# Fitting a minibinder to a YqcC-like surface

How can a small protein cover a surface where oily side chains lie among charges and amides? Burying hydrocarbon pays, but a polar group stripped of water needs a new partner. Our target, a bacterial YqcC-like domain-containing protein, poses this problem to an 88-residue helical minibinder. Every structure and outcome here is computed, and none has been tested experimentally.

Target: MSGNTRSEKDKQVLAKLAEIEAEMKRIEFWTDDPVKSEVTNFMDAPSFEWWLQCVFLPNARKAARKGEYPEKSQVGLLALRQYDYHTYVEEAQQLLMLLNQFDQLVENS

Starting binder: SPNYSEEEKKEMLEEAFRQAHEMLEYAEEQGVITPDQKVLLLRKFLNAANKNIVELYEKVKAVYERRDELTAQEIVDKLEAIFDEVAQ

Modelled complex:
Amino acid sequence: MSGNTRSEKDKQVLAKLAEIEAEMKRIEFWTDDPVKSEVTNFMDAPSFEWWLQCVFLPNARKAARKGEYPEKSQVGLLALRQYDYHTYVEEAQQLLMLLNQFDQLVENS
Amino acid sequence: SPNYSEEEKKEMLEEAFRQAHEMLEYAEEQGVITPDQKVLLLRKFLNAANKNIVELYEKVKAVYERRDELTAQEIVDKLEAIFDEVAQ
């Protein structure tokens, strides 16, 4: 019997999102009282970190509460592209792992 | 193998990532892979790390220690094989 029912997947996704938020706070990628913006595209956002905090996390939590997931999830891939120029930025490596784990959780059913 | 703490596994991830990234960046500089291919290989790295970080760490380190003996293409081939094998 699979251990991943819909309810269990939702719990795993929400727990992973909490880990992502905690890691963003630990490495100081989180901003209290962030600027408000209607931007949803990461390329137009004030920063990629702002987009993760203000667009990605709220939308992913909403999806998890509804149990409605896309077939593809690529936030880990986007983060890899964004942080490719951070050759020696160890601070983001754990966040990259967590975002990739999120993608795997969403895509595995 | 002995049990590793979560902090030890975090350190393994950071070191393995640094070593793999350095080698793949070198391969990109040599024209063996494109920037997009480097990113996709790093995604394979993260998939492998999710499965078994201890095995990944040991195998990446072994390639890294002998990297001066390898061409850029040989490095890419070895790393991709490691990532695919560990992720299984």
């Amino acid at each position: 019997m699979s251990g991943n029912t819909r309810s269990e997947k939702d719990k795993q996704v929400l727990a992973k999102l909490a880990e992502i938020e905690a890691e963003m706070k630990r490495i100081e990628f989180w901003t209290d009282d962030p600027v408000k913006s209607e931007v949803t595209n990461f390329m137009d956002a004030p920063s990629f970190e702002w987009w993760l905090q203000c667009v990605f996390l709220p939308n992913a939590r909403k999806a998890a509460r509804k149990g409605e997931y896309p077939e593809k999830s690529q936030v880990g891939l986007l983060a890899l592209r964004q942080y490719d120029y951070h050759t020696y930025v160890e601070e983001a490596q754990q966040l990259l792992m967590l975002l990739n784990q999120f993608d795997q959780l969403v895509e595995n059913s | 193998s002995p049990n590793y703490s979560e902090e030890e596994k975090k350190e393994m991830l950071e070191e393995a990532f640094r070593q793999a990234h350095e080698m793949l960046e070198y391969a990109e500089e040599q024209g063996v892979i494109t920037p997009d291919q480097k990113v996709l290989l790093l995604r394979k790295f993260l998939n492998a790390a999710n499965k078994n970080i201890v095995e990944l760490y040991e195998k990446v380190k072994a390639v890294y220690e002998r990297r001066d003996e390898l061409t850029a293409q040989e490095i890419v081939d070895k790393l991709e094989a490691i990532f695919d094998e560990v992720a299984q």

Each step makes swaps in the parent sequence, the best design so far, and only an improvement replaces it. Residues mentioned from 73 upward are the target's, and lower ones are the binder's unless marked otherwise.

## Along helices 1 and 2

Problem 1. Glu25 has no steady partner, and Ala49 rests on target Met97. Does Glu25Arg + Ala49Pro weaken the predicted interaction?

Solution. Yes, it weakens it. The binder shifts, and Arg25 gains a salt bridge to Asp84 and contact with Tyr88, while Pro49 leaves Met97. Proline lacks the backbone NH that a helix needs, which may outweigh those gains.

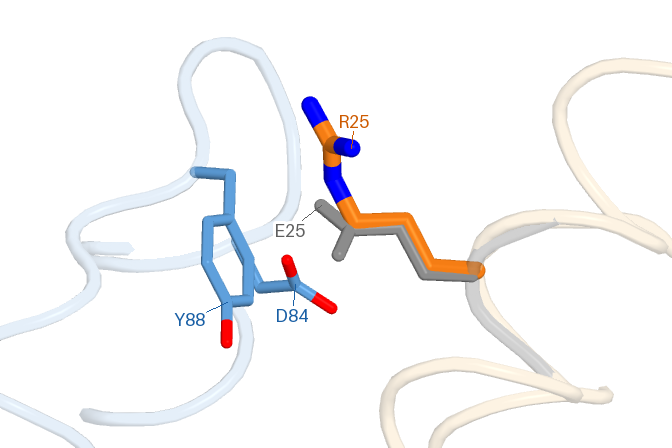
Glu25Arg near target Asp84 and Tyr88, with the old binder laid onto the new pose (old side chain gray, new orange, target residues blue). These views use one predicted model apiece and draw its polar contacts as dashes; only those that persist from model to model count as bonds in the text.

Problem 2. Lys38 forms a salt bridge with target Asp84, and Asn47 hydrogen-bonds to Asn100. Does Lys38Gln + Asn47Gln favour predicted binding or disfavour it?

Solution. Disfavours it strongly, leaving no reliable placement. Removing a charge and lengthening an amide could each spoil a polar pairing.

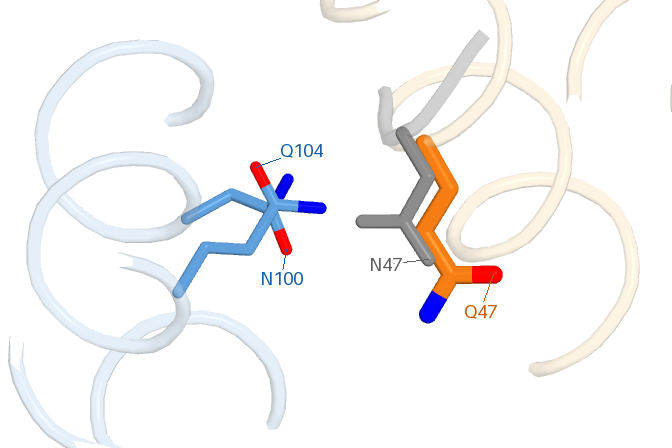
Asn47Gln beside target Asn100 and Gln104.

Problem 3. Leu13 covers target Gln94 and Met97, and Phe17 covers Leu80, Gln93 and Leu96. Arg43 skims the surface around Leu77 and Asn100, while Asn50 meets Met97 and hydrogen-bonds to Gln101. If we make Leu13Lys + Phe17Trp + Arg43Lys + Asn50Asp, do we lose affinity?

Solution. Yes, predicted affinity falls sharply, and the docking becomes uncertain. New charges beside Met97 and an oversized ring are both plausible causes.

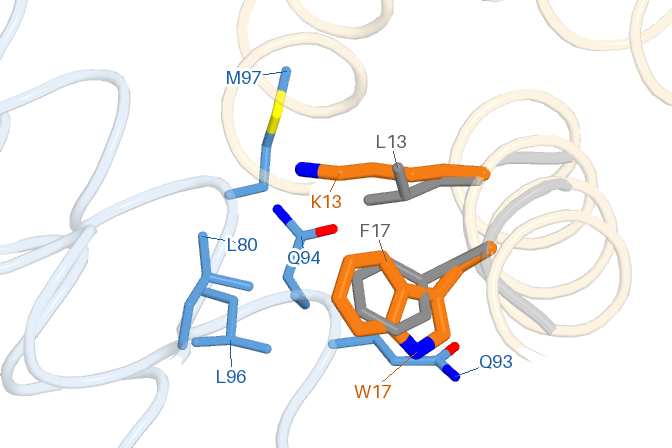
Phe17Trp and Leu13Lys, overlaid on the parent's pose, near target Leu80, Gln93 and Met97.

Problem 4. Arg43 only grazes target Leu77, Asn100 and their neighbours. Does Arg43Lys alone weaken the modelled interaction?

Solution. No, it is essentially unaffected, so the parent stays. Lys43 keeps the charge and hydrogen-bonds to Asn100. The previous loss therefore probably involves the other swaps.

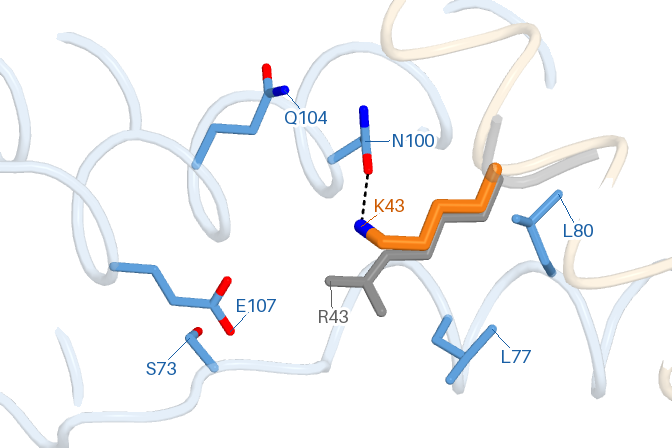
Arg43Lys near target Leu77, Leu80 and Asn100.

Problem 5. Phe17 lies against target Leu80, Gln93 and Leu96, and Asn50 against Met97 and Gln101. Does Phe17Leu + Asn50Val favour computed binding or disfavour it?

Solution. Disfavours it heavily, and no dependable complex emerges. Leucine fills less space and valine cannot make asparagine's hydrogen bond, so either may contribute.

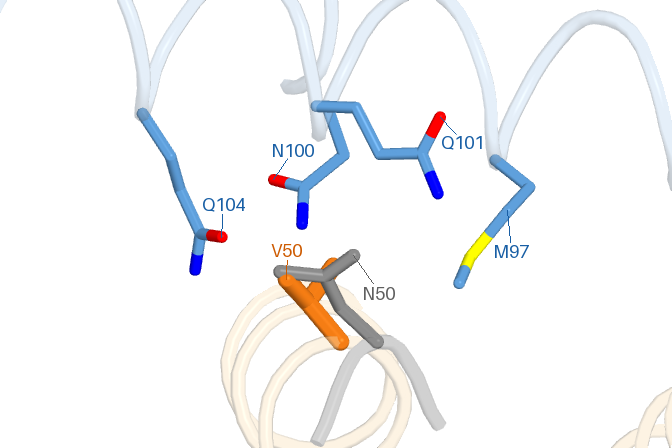
Asn50Val near target Met97 and Gln101.

Problem 6. Val39 leans on target Arg81. If we make Val39Ile, do we lose affinity?

Solution. No, predicted affinity holds about level, and valine stays. Ile39 also reaches Leu80 and Asp84, but Leu13 loses Gln94 and Ala49 loses Met97, perhaps cancelling the benefit.

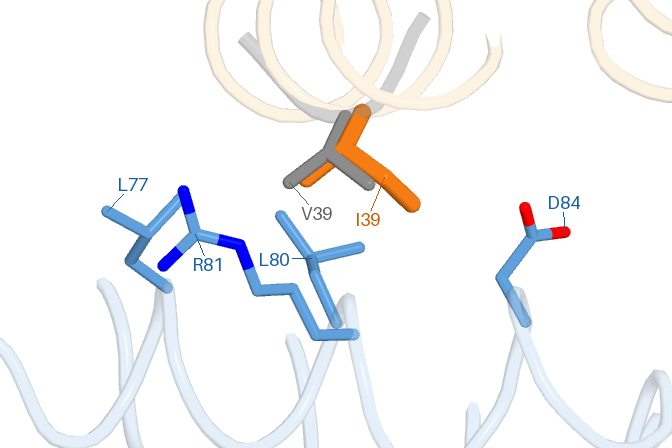
Val39Ile among target Leu80, Arg81 and Asp84.

## Around target Met97

Problem 7. Leu13 touches target Gln94 and Met97. Does Leu13Gln weaken the predicted interaction?

Solution. No, it hardly changes. Gln13 keeps only Met97, and nearby packing thins. Glutamine's methylene groups may partly stand in for leucine.

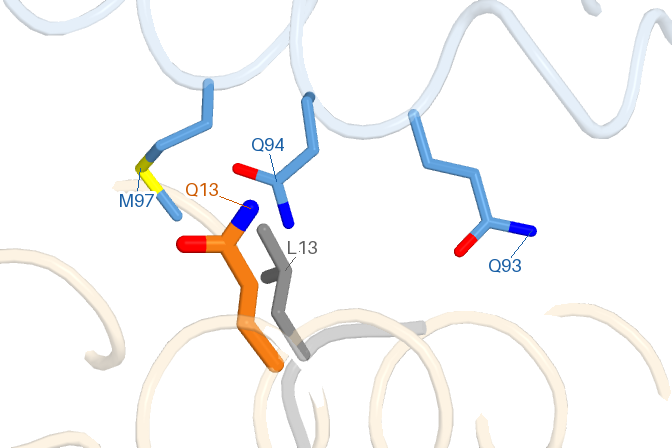
Leu13Gln beside target Gln93, Gln94 and Met97.

Problem 8. The parent still has Leu13 on target Gln94 and Met97. Does Leu13Phe favour modelled binding or disfavour it?

Solution. Favours it, and Phe13 enters the parent sequence. The ring keeps both partners and adds Gln93, its broad face probably covering this stretch of helix more fully.

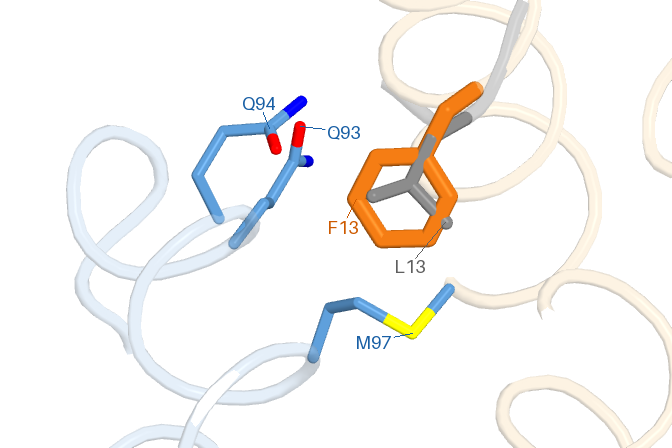
Leu13Phe beside target Gln93, Gln94 and Met97.

Problem 9. Leu46 sits among target Leu80, Leu96, Met97 and Asn100. If we make Leu46Ala, do we lose affinity?

Solution. Yes, expected affinity drops steeply, and the binder cannot be placed reliably. A lone methyl group probably leaves a hollow in this largely hydrophobic patch.

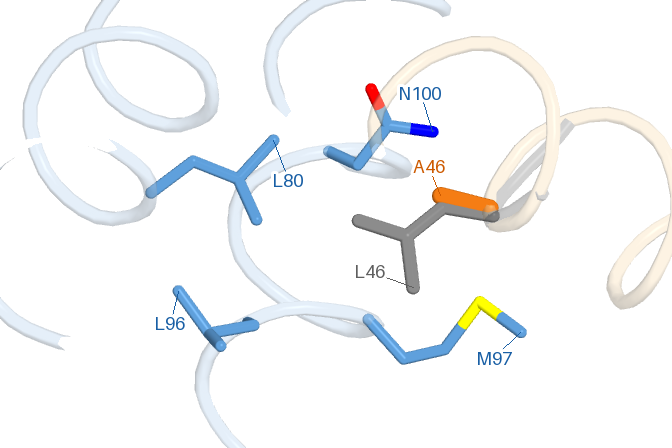
Leu46Ala, overlaid on the parent's pose, among target Leu80, Leu96, Met97 and Asn100.

## The charged flanks

Problem 10. Lys10 touches target Gln94 and lies near target Arg26, while Arg18 brushes Glu90 and Gln93. Glu28 has no steady partner, and Asn50 hydrogen-bonds to Gln101. Does Lys10Leu + Arg18Glu + Glu28Phe + Asn50Asp weaken the computed interaction?

Solution. Yes, it does. Leu10 keeps Gln94, Asp50 keeps the hydrogen bond, and Phe28 finds no partner. Glu18 now sits near Glu90, so repulsion may be part of the cost.

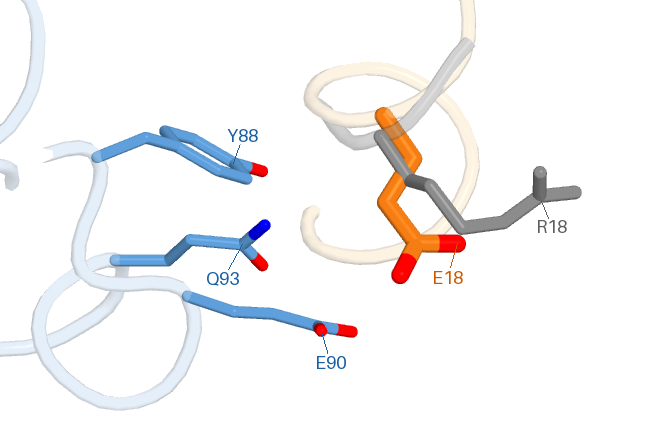
Arg18Glu near target Tyr88, Glu90 and Gln93.

Problem 11. Glu25 makes no lasting contact, and Arg43 skirts target Leu77 and Asn100. Does Glu25Lys + Arg43Lys favour predicted binding or disfavour it?

Solution. Favours it greatly, and both swaps join the parent sequence. Lys43 lies on Leu77 and hydrogen-bonds to Asn100, while Lys25 stays unpartnered. Since Arg43Lys alone is neutral in an earlier parent, these contacts hardly explain the gain. Longer-range electrostatics may contribute.

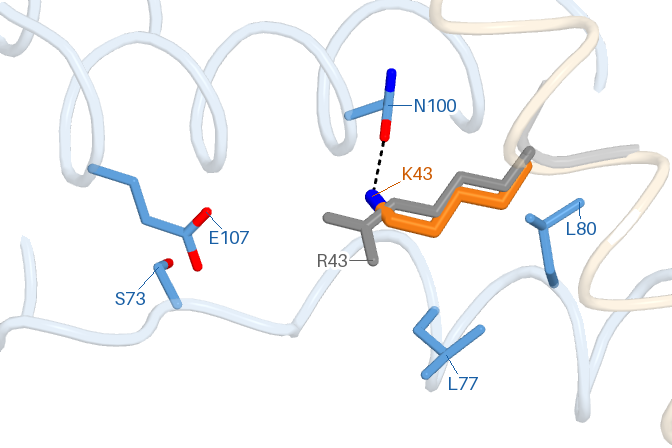
Arg43Lys with target Leu77, Asn100 and Glu107.

## Between target Leu80 and Met97

Problem 12. Leu42 presses on target Leu80, and Ala49 now scarcely reaches Met97. If we make Leu42His + Ala49Leu, do we lose affinity?

Solution. Yes, predicted affinity falls a long way. Leu49 reaches Met97, His42 trades Leu80 for a hydrogen bond to Asp84, and Lys38 loses its salt bridge. A polar ring may be a poor cover for Leu80.

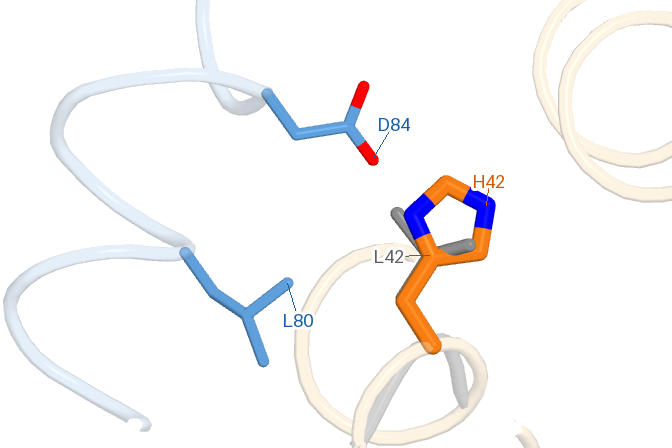
Leu42His beside target Leu80 and Asp84.

Problem 13. Lys10 touches target Gln94, and Leu46 spans Leu80, Leu96, Met97 and Asn100. Leu40 grazes Leu77, as Ala49 does Met97. Does Lys10Ser + Leu40Ile + Leu46Val + Ala49Gly weaken the modelled interaction?

Solution. Yes, severely, with no trustworthy arrangement left. Valine may underfill position 46, as alanine seems to, and glycine may loosen helix 2.

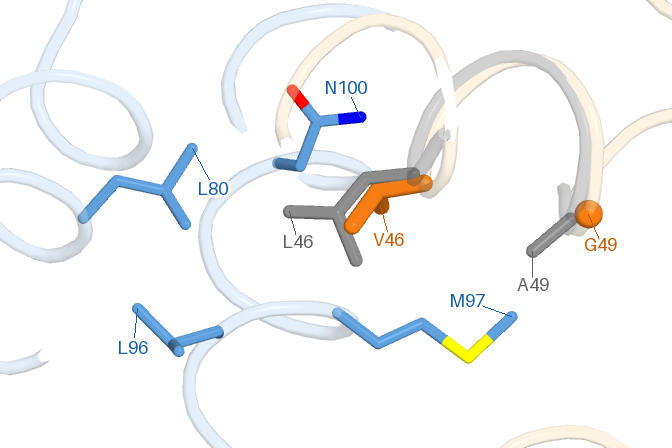
Leu46Val and Ala49Gly, overlaid on the parent's pose, near target Leu80, Leu96 and Met97.

Problem 14. Lys10 and Phe13 share target Gln94, Phe13 and Phe17 share Gln93, and Leu46 bridges Leu80 and Met97. Does Lys10Glu + Phe13Met + Phe17Ala + Leu46Phe favour computed binding or disfavour it?

Solution. Disfavours it strongly. The binder docks differently, with Glu10 pairing with Arg81, Met13 and Phe46 meeting Arg81 and Tyr85, and Ala17 unengaged. Losing two rings while enlarging position 46 probably destroys the original fit.

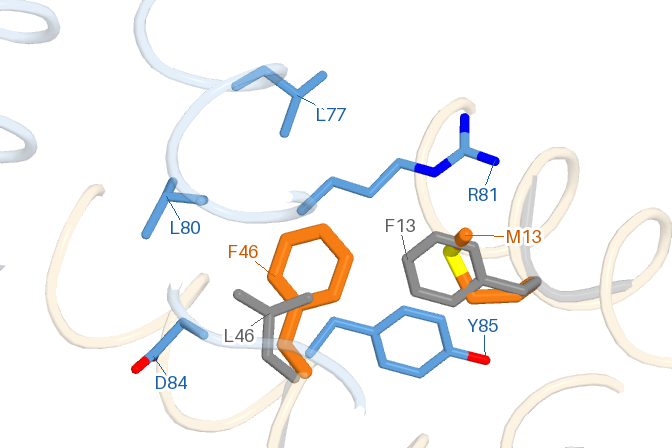
Leu46Phe and Phe13Met near target Leu80, Arg81 and Tyr85, with the old binder laid onto the new pose.

## From target Asp84 and Tyr85 across the face

Problem 15. Lys38 pairs with target Asp84, and Val39 touches Arg81 and Asp84. Leu56 in helix 3 and Thr71 in a loop lack steady target contacts. If we make Lys38Met + Val39Ile + Leu56Ala + Thr71Ser, do we lose affinity?

Solution. No, we gain predicted affinity, and all four enter the parent sequence. The salt bridge goes, but Ile39 covers Leu80, Arg81 and Tyr85, Pro35 meets Tyr85, and His21 and Leu42 close onto Asp84. Broader packing may compensate, though no single swap can take the credit.

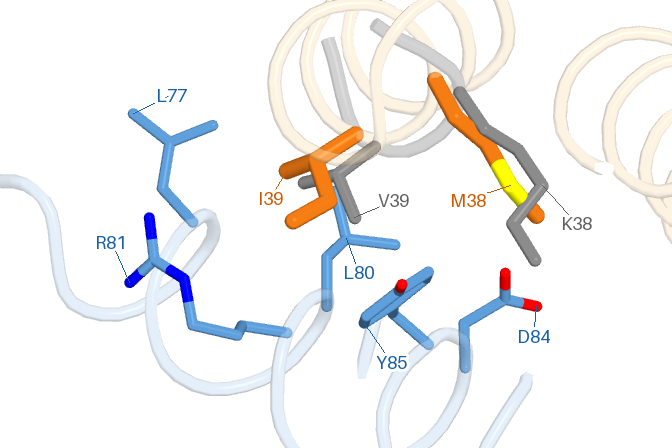
Val39Ile and Lys38Met near target Leu80, Arg81, Asp84 and Tyr85.

Problem 16. Glu28 brushes target Tyr85, and Gln37 has no steady partner. Ile39 covers Leu80, Arg81 and Tyr85, while Lys43 engages Leu77 and Asn100. Does Glu28Arg + Gln37Glu + Ile39Thr + Lys43Ser weaken the predicted interaction?

Solution. Yes, greatly. Arg28 gains a salt bridge to Asp84, but Thr39 loses Tyr85 and Ser43 loses the Asn100 bond. The shorter side chains probably give up more than the bridge repays.

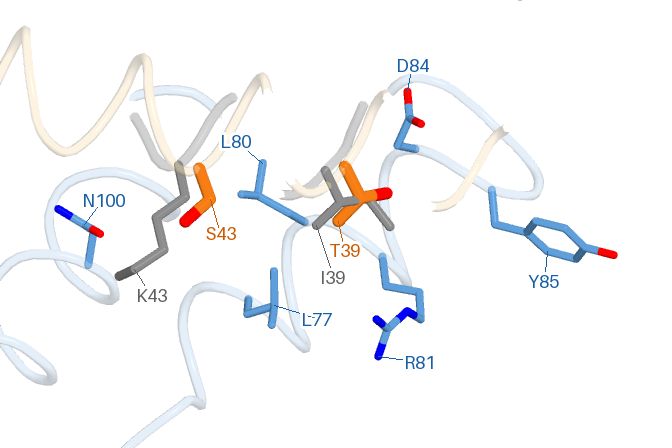
Ile39Thr and Lys43Ser near target Leu77, Tyr85 and Asn100.

Problem 17. Phe13 covers target Gln93, Gln94 and Met97, and Phe17 covers Gln93 and Leu96. Does Phe13Asn + Phe17Leu favour modelled binding or disfavour it?

Solution. Disfavours it sharply. Asn13 keeps only Met97, Leu17 only Gln93, and Asn50 loses its bond to Gln101. The rings may together help to seat helix 2 as well.

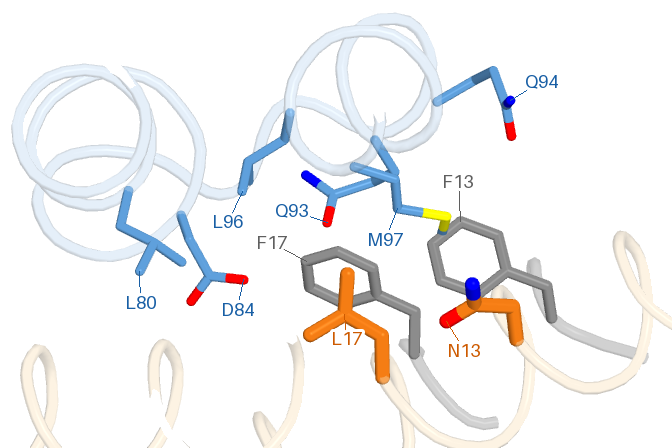
Phe17Leu and Phe13Asn near target Gln93, Leu96 and Met97.

Problem 18. His21 hydrogen-bonds to target Asp84 and touches Tyr88, while Pro35 rests on Tyr85. Asp36 grazes Arg81, and Met38 grazes Asp84 and Tyr85. If we make His21Asn + Pro35Asn + Asp36Met + Met38Ala, do we lose affinity?

Solution. Yes, computed affinity falls. Asn21, Asn35 and Ala38 gather around Tyr85, and Met36 meets Arg81. However, the Asp84 bond disappears and Leu42 leaves Leu80 and Asp84, which may matter more.

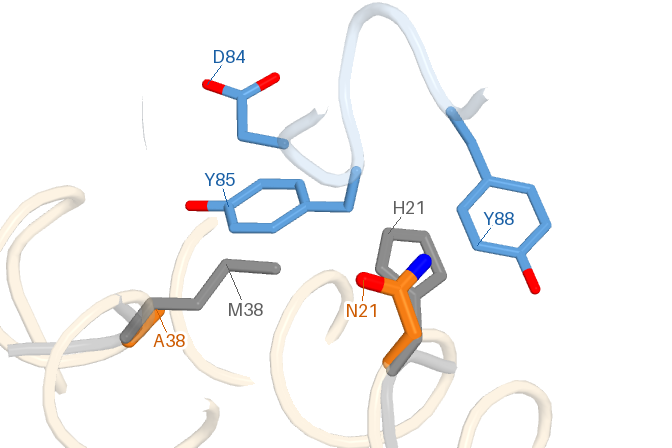
His21Asn and Met38Ala near target Asp84, Tyr85 and Tyr88.

Problem 19. Glu28 lies at the fringe of target Tyr85, and Ala49 at that of Met97. Does Glu28Trp + Ala49Phe weaken the predicted interaction?

Solution. Yes, it weakens it. Trp28 finds no steady partner, and Phe49 still only brushes Met97. The contacts do not explain the loss.

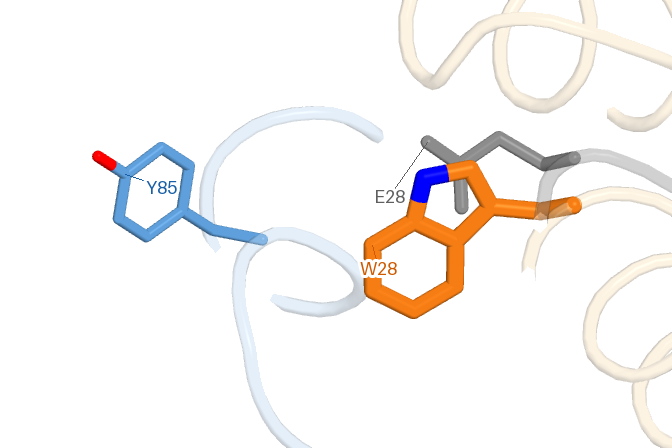
Glu28Trp with target Tyr85.

## The whole interface

The best design comes from step 15 and carries Leu13Phe + Glu25Lys + Lys38Met + Val39Ile + Arg43Lys + Leu56Ala + Thr71Ser. It is predicted to bind far better than the start, with a confidently modelled interface.

Final binder: SPNYSEEEKKEMFEEAFRQAHEMLKYAEEQGVITPDQMILLLKKFLNAANKNIVEAYEKVKAVYERRDELSAQEIVDKLEAIFDEVAQ

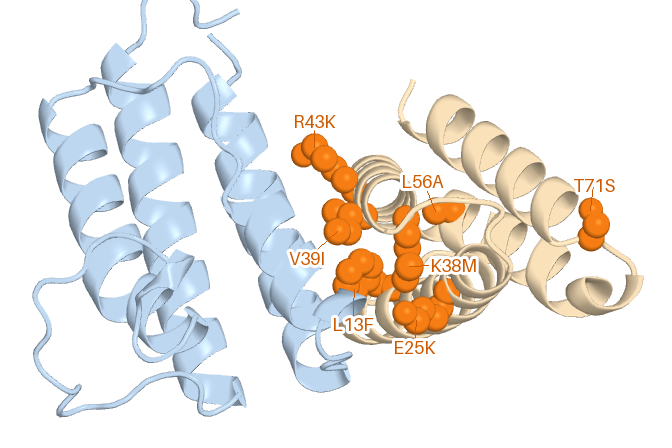
The final complex, with the target pale blue, the binder pale orange and side chains that differ from the start as orange spheres.

What does this target want? The predictions favour a hydrophobic centre, with phenylalanines at binder positions 13 and 17 over target Gln93, Gln94, Leu96 and Met97, and leucines at 42 and 46 against Leu80. Ile39 extends this cover toward Tyr85. Single swaps support Phe13 and Leu46, while the case for the others rests on combined changes.

Around that centre, the favoured design has matched polar partners: binder Arg18 with target Glu90, His21 with Asp84, Lys43 and Asn47 with Asn100, and Asn50 with Gln101. Lysines at 25 and 43 are favoured together.

The predictions argue against shrinking Leu46 and, less directly, against replacing Phe17, putting proline within helix 2, placing an acid near Glu90, or adding large rings at the fringe. A new salt bridge or hydrogen bond is no assurance of better predicted binding when packing is lost along with it.